The starting design is a helical minibinder of 94 residues that has no reliably predicted position on its target, a PA domain-containing protein from Actinomycetota. All structures and binding effects described here are computed, and none has been measured.

The target sequence, possibly a single domain of the protein: MASQALVGKVGTVITAIRGGERAGEVRLMLGGMAHYYLAYAATAIAAGAQILVINNRGARQIDVEPWPVEEGS

The starting binder: SLPGVDYARLLRLPDPREMGRAAAREILRAGGTPEDVAIFLKIAVPVQDALRREGLAEARRVLREKIEEARRGGSDPERLAEFRRAIEAWLDAQ

The two are predicted to dock like this:
């Protein structure tokens, strides 16, 4: 089972997340150091946006949601 | 408490990825924080897994264990109480 210590961390999208099973890349600051992960989301998320980690798939792959959550506009 | 969050619906989602997405959307929309989402998932995912694999008694034991772990880790006691009540109510309905 992959560690879920990353769940709840906020990060920044570095390479746009395209949605579905098409990964982008995010940066998380952990202990003051940048760590980079392949990131998946249900919807597209532009580079530069902040995200919330909601699941760690393992092998440096994570599921994320936009942060703050979009209000549905 | 976090208004409008349907914890029973979240707890019925069998895939941790889907539960994570739904919890993030509902908890954050209700005014919760990323920490609130993390606390909920760190408790709910193992409890659901224990219920499926072992049954109610183990699920209740895991709930107690995960609540205590979160308390020792400094999690917000009011949020823990809310999540504990919701998960206990869900287990009681099983």
């Amino acid at each position: 089972m992959a560690s879920q210590a990353l769940v709840g961390k906020v990060g920044t999208v570095i390479t746009a997340i395209r949605g579905g099973e098409r990964a982008g890349e995010v940066r998380l600051m952990l202990g003051g150091m940048a760590h980079y992960y392949l990131a998946y989301a249900a919807t597209a998320i532009a580079a530069g946006a902040q995200i919330l980690v909601i699941n760690n798939r393992g092998a440096r792959q994570i599921d994320v949601e936009p942060w703050p959550v979009e209000e549905g506009s | 408490s976090l208004p409008g969050v349907d914890y029973a619906r979240l707890l019925r989602l069998p895939d941790p990825r889907e539960m994570g997405r739904a919890a993030a959307r509902e908890i954050l929309r209700a005014g919760g924080t990323p920490e609130d989402v993390a606390i909920f998932l760190k408790i709910a995912v193992p409890v659901q897994d224990a219920l499926r694999r072992e049954g109610l008694a183990e699920a209740r034991r895991v709930l107690r264990e995960k609540i205590e772990e979160a308390r020792r880790g400094g999690s917000d006691p009011e949020r823990l109480a809310e999540f504990r009540r919701a998960i206990e109510a869900w287990l009681d309905a099983q």

Each round mutates the best design so far, called the baseline. Round 1 introduces R17Y in the binder's second helix and A38F in its third, where the uncertain pose leaves the original contacts unknown. What this variant does to predicted binding is reduce it. The added aromatic rings bring no definite placement, so contacts cannot explain the loss.

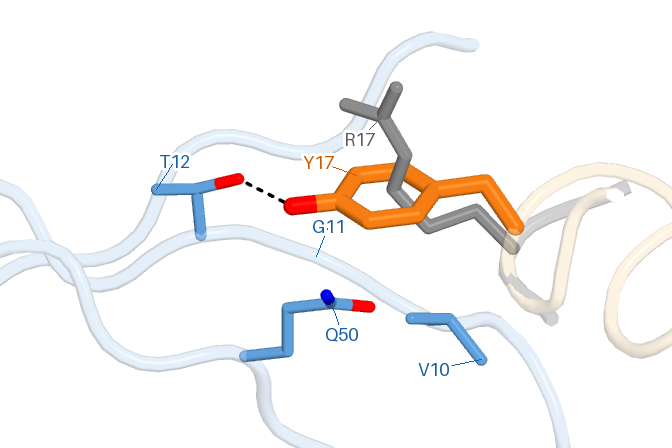
R17Y near target V10, T12 and Q50, with the old binder laid onto the new pose, the old side chain gray, the new one orange and target residues blue. Here and below, any dashes link polar atoms that lie close in one sampled model; a bond that most other predictions lack is treated as absent in the text.

Round 2 makes L41R and K42R, at neighboring third-helix positions with no assignable partners. For this pair, the model expects binding to fall. The pose stays unresolved, though trading a hydrophobic leucine for a charged residue may remove useful packing surface.

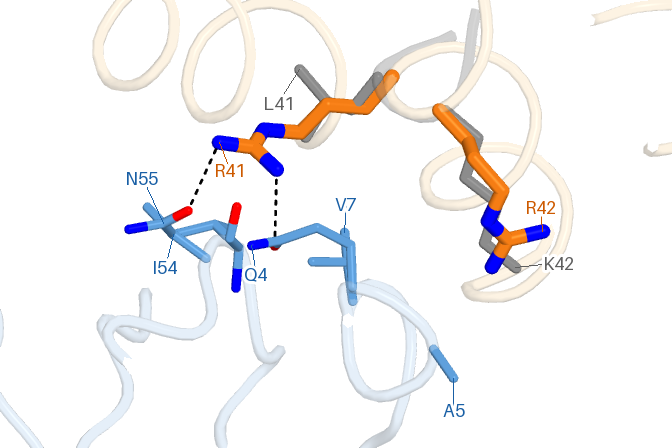
L41R and K42R beside target Q4, A5, V7, I54 and N55.

In round 3 the same helix, its contacts still unknown, receives A38Y and K42Y. The predicted outcome for binding is a decline. Tyrosine can both pack and form hydrogen bonds, but here it settles the binder on no particular site.

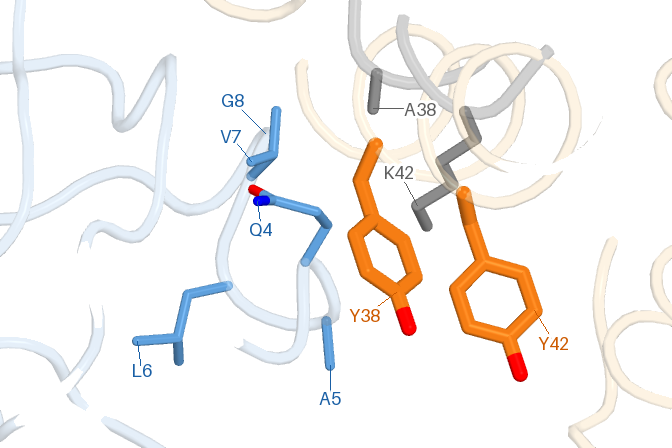
A38Y and K42Y alongside the target stretch from Q4 to G8.

Round 4 replaces three second-helix arginines, none with an established partner, through R17Y, R21L and R25K. These mutations weaken computed binding. Placement remains too uncertain to suggest a cause, and the starting design stays the baseline.

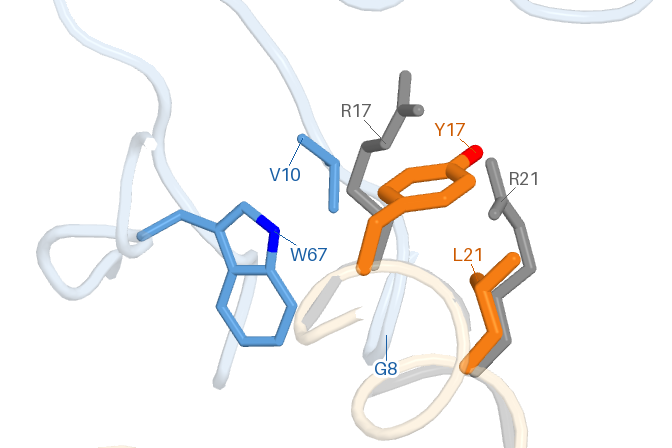
R17Y and R21L near target G8, V10 and W67, with the old binder superposed on the new pose.

Round 5 combines V47T in the third helix, I67V in the fourth and S75A in a loop, again with no known contacts to lose. The variant's effect on predicted binding is to improve it, and all three mutations enter the baseline. The binder now has a defined pose, with its second and third helices against the target, yet none of the new residues makes a lasting contact. An indirect effect on the binder's shape is plausible, but cannot be assigned to any one mutation.

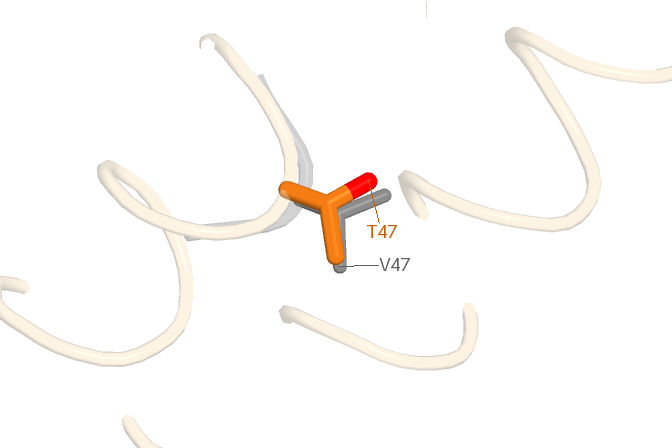
V47T, with no target residue near enough to be drawn.

Round 6 makes R21K and R25Q in the second helix. Binder R21 rests on target A42 and E65, while binder R25 lies against that same glutamate and forms a salt bridge with it. For these mutations, the model expects binding to fall sharply. The defined pose is lost. Glutamine has no charge to offer the glutamate and lysine lacks arginine's broad, flat tip, so either change could loosen this anchor.

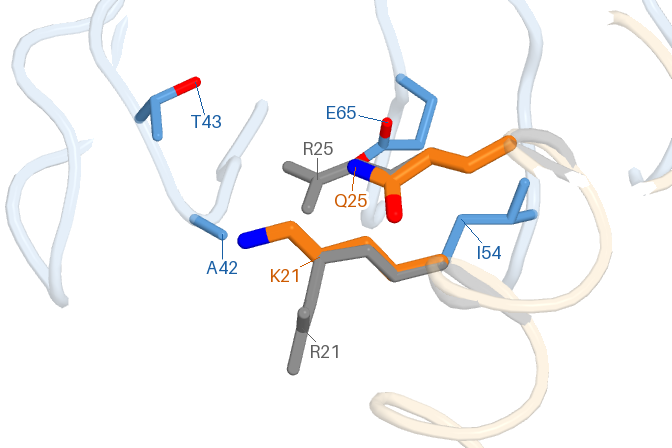
R21K and R25Q laid onto the baseline pose, near target A42, I54 and E65.

Round 7 changes the binder by P16Y, R29S and L41Y. The proline grazes target N55, the arginine just reaches target V69 and E70, and the leucine nestles against target V7 and I54. The predicted outcome is a steep decline in binding, with no dependable pose. A larger, more polar tyrosine may fit the leucine's aliphatic patch poorly, although the other mutations could contribute.

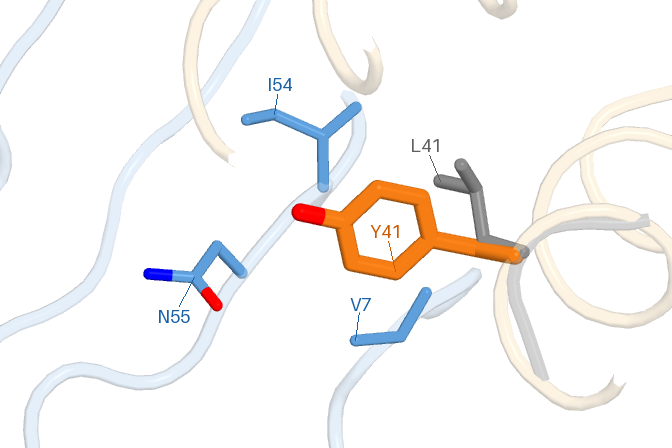
L41Y laid onto the baseline pose, beside target V7, I54 and N55.

Round 8 tests R21L and R29L, replacing the arginine that lies on target A42 and E65 and the one that skims target V69 and E70. The pair greatly weakens modelled binding, and the binder can no longer be placed with confidence. Both mutations remove positive charge near target glutamates, which suggests that hydrophobic bulk is a poor substitute there.

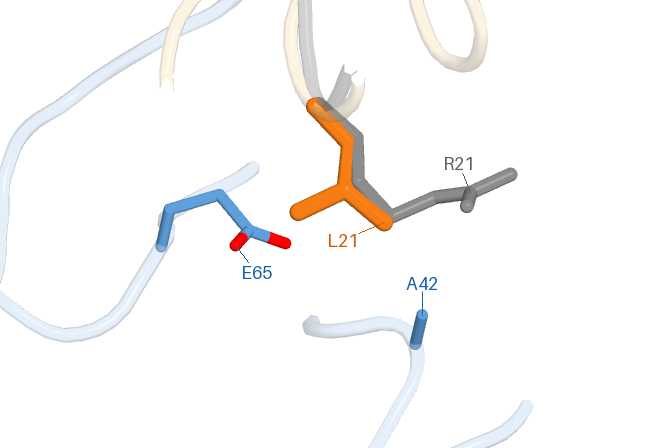
R21L overlaid on the baseline pose, with target A42 and E65.

Round 9 pairs P3R, at a loop position with no persistent target contact, with A24F, where a second-helix alanine sits against target E65. What this variant does to predicted binding is improve it greatly, and it becomes the baseline. Binder F24 keeps the glutamate contact and also reaches target L52, while binder R3 remains unengaged. Covering that leucine is a likely source of the gain, though the two mutations are not separated.

The wider interface also shifts. Binder R17 moves from target N55 to target R57, binder K42 hydrogen-bonds to the backbone of target V7, and binder P46 meets target M1. Binder R21 and R25 stop packing against target E65.

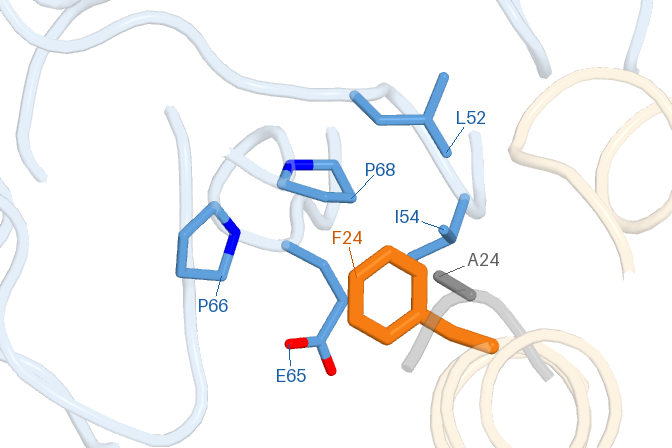
A24F among target L52, I54, E65, P66 and P68.

Round 10 makes L28R in the second helix and W90F in the fifth. The leucine only brushes target P68, and the tryptophan has no regular contact with the target. Here the model expects binding to fall a long way. No clear pose survives to explain why; the new charge could be responsible, or the smaller ring could disturb the binder's own packing.

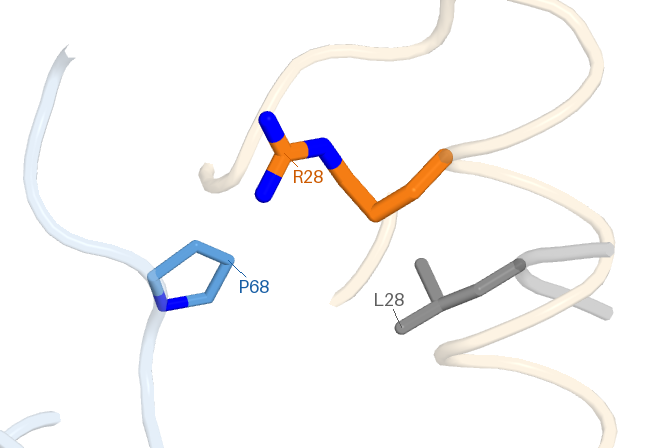
L28R next to target P68.

Round 11 brings three changes: F24A, E54H and W90F. The phenylalanine covers target L52 and E65, whereas binder E54, in the third helix, and binder W90 make no sustained contact. The computed outcome is a large decline in binding, and the pose becomes uncertain. Losing the ring at position 24 might matter, but so might W90F, which this variant shares with the previous one.

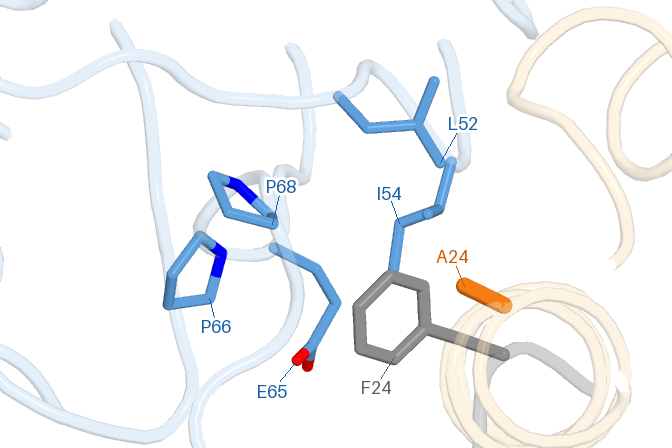
F24A facing target L52, I54, E65 and P68.

Round 12 applies P16V, at a proline now lying against target N55, and T47V, which reverts a residue with no stable target contact. Together they severely weaken predicted binding and leave the placement unresolved. Proline may help define the start of the second helix, or the threonine may underlie part of the gain in round 5.

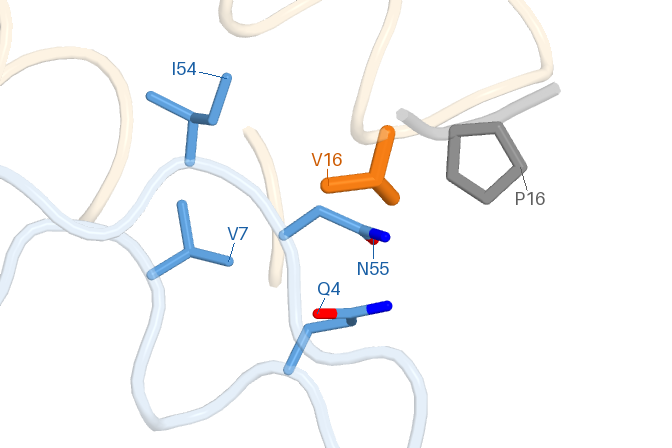
P16V near target Q4, V7, I54 and N55.

Round 13 combines F24A and L28R, replacing the ring on target L52 and E65 and the leucine at the edge of target P68. The effect on predicted binding is a large improvement, and both mutations are carried forward. Binder A24 touches only target E65. Binder R28 lies along target W67 and P68, hydrogen-bonds to that proline's backbone and forms a salt bridge with target E70. Binder R17 and R25 gain salt bridges to target D63 and E65 respectively, and binder R21 returns to the latter. Meanwhile, binder A38 and K42 lose their contacts with target V7, and binder P46 leaves target M1.

Arginine seems well matched to this target loop, offering a long stem for packing and a charged tip for the carbonyl and carboxylate. The small alanine may in turn let the helix settle along the acidic residues. Each mutation fared badly in an earlier combination containing W90F, so either that substitution was harmful or these two depend on each other.

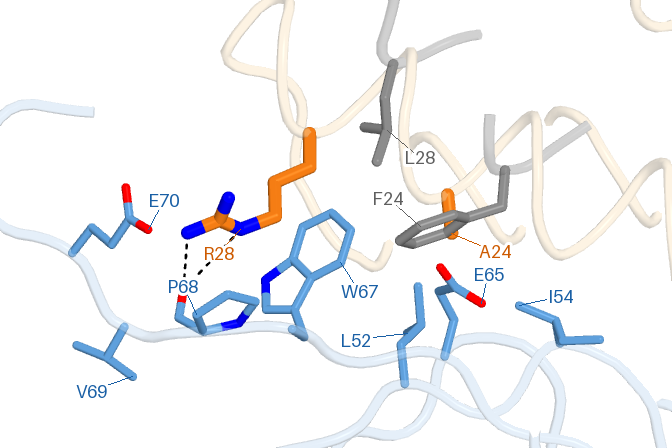
F24A and L28R with target L52, E65, W67, P68 and E70.

Round 14 makes R17K, R21Y and R28L. In that order, the three arginines pair with target D63 close to the like-charged target R57, rest on target A42, I54 and E65, and hold the target loop at W67, P68 and E70. For this set, the model expects binding to drop markedly. Binder K17 touches target N55 and D63 without a salt bridge, and binder Y21 contacts target A41, A42 and I54 while hydrogen-bonding to D63. Binder L28 meets target W67 and V69, but binder V37 loses its contact with that tryptophan. The new contacts apparently cannot make up for the lost salt bridges and backbone hydrogen bond.

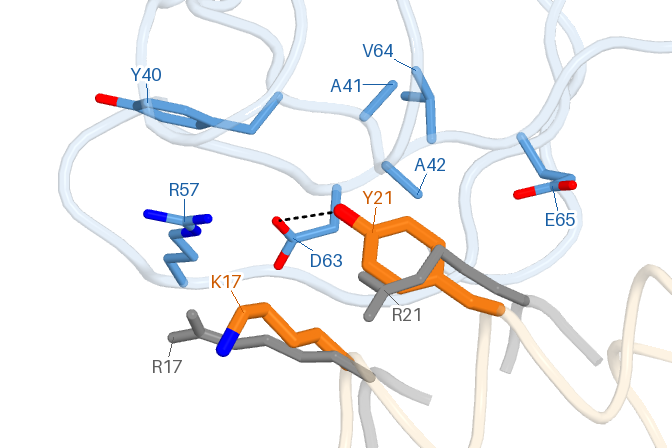
R21Y and R17K among target A41, A42, R57, D63 and E65.

Round 15 alters the binder by R17T and R21L, removing the salt bridge partner of target D63 and the arginine spanning target A42, I54 and E65. The predicted outcome for binding is a decline. The threonine still touches the aspartate and hydrogen-bonds to it, but the leucine hardly reaches its patch. Lost charge and shorter reach probably both count.

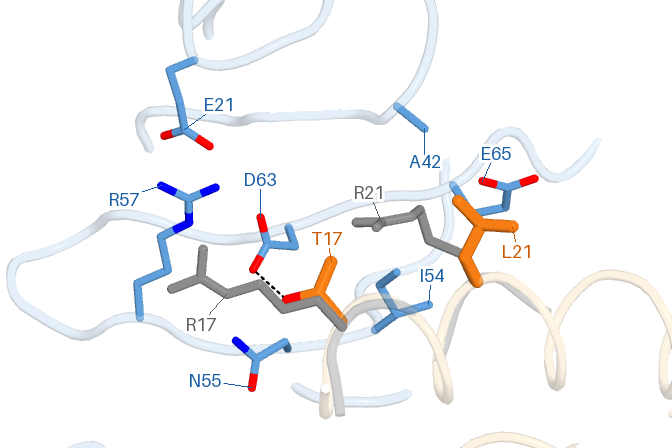
R17T and R21L opposite target A42, I54, R57, D63 and E65.

Round 16 replaces the same two arginines, with the same baseline contacts, through R17E and R21L. This pair weakens predicted binding. Binder E17 sits against target D63, acid beside acid, and the leucine again makes only glancing contact. Repulsion from the aspartate may outweigh any relief near target R57, though R21L could account for the loss in both rounds.

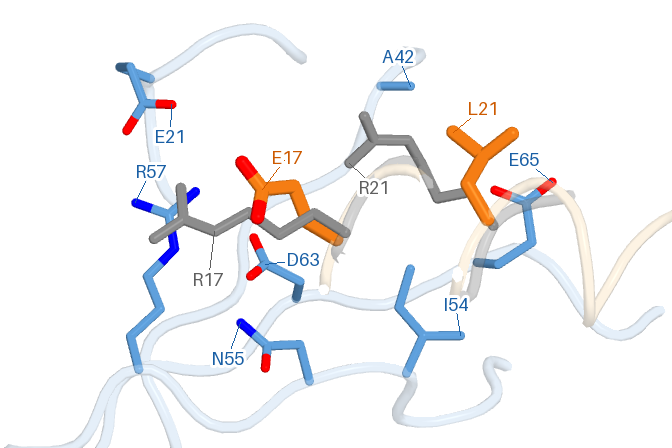
R17E and R21L opposite target A42, I54, R57, D63 and E65.

Round 17 introduces G32P in a loop, with P34I and L41D in the third helix. The glycine lightly touches target W67, the proline fits against target V10, L52 and W67, and the leucine lies on target V7 and I54. What this variant does to predicted binding is reduce it heavily, leaving no trustworthy pose. Aspartate is probably costly to bury on a hydrophobic patch, and moving a proline may also distort the turn into the helix.

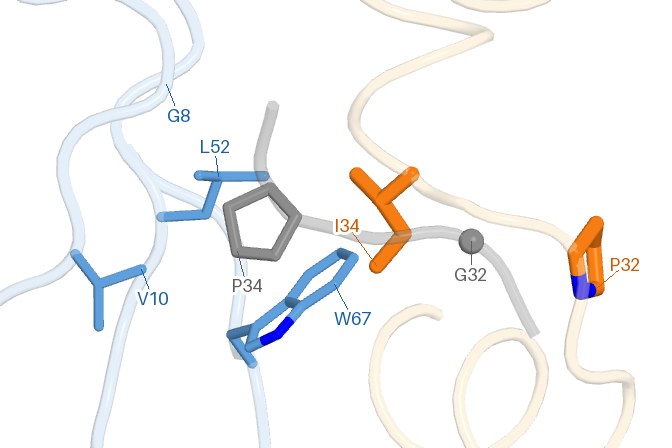
P34I and G32P laid onto the baseline pose, near target G8, V10, L52 and W67.

The best design overall is that of round 13, which carries P3R, L28R, V47T, I67V and S75A. Its interface is confidently modelled, and its predicted binding is far better than that of the start.

Its sequence: SLRGVDYARLLRLPDPREMGRAAAREIRRAGGTPEDVAIFLKIAVPTQDALRREGLAEARRVLREKVEEARRGGADPERLAEFRRAIEAWLDAQ

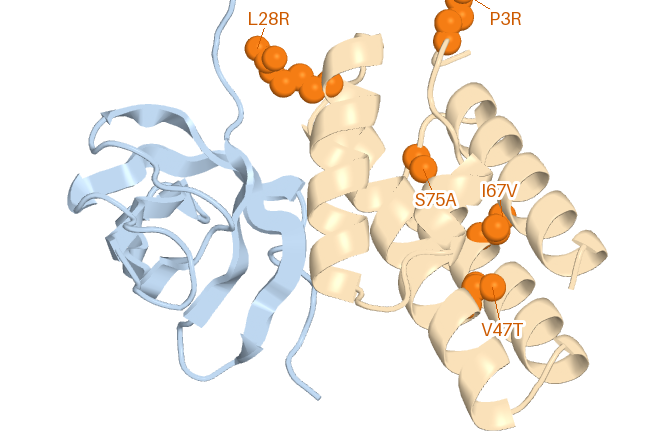
The whole final complex, with the target pale blue, the binder pale orange and side chains that differ from the start as orange spheres.

Against this target, the predictions favor a binder with one positively charged helical face and one hydrophobic face. On the second helix they favor arginine at 17 for target D63, at 21 for target A42, I54 and E65, at 25 for target E65, and at 28 for target W67, P68 and E70. Alanine suits position 24 alongside binder R28, although phenylalanine served in a design with leucine at 28. On the third helix they favor nonpolar side chains: proline at 34 and valine at 37 against target L52 and W67, and leucine at 41 against target V7 and I54.

The predictions disfavor shortening or neutralizing the interface arginines, placing an acid beside target D63, and putting a charged or bulky residue at binder position 41. They also lean toward keeping binder P16, T47 and W90, though the latter two make no steady contact with the target. Because every round combines mutations, these preferences are firmer as a pattern than at any single position.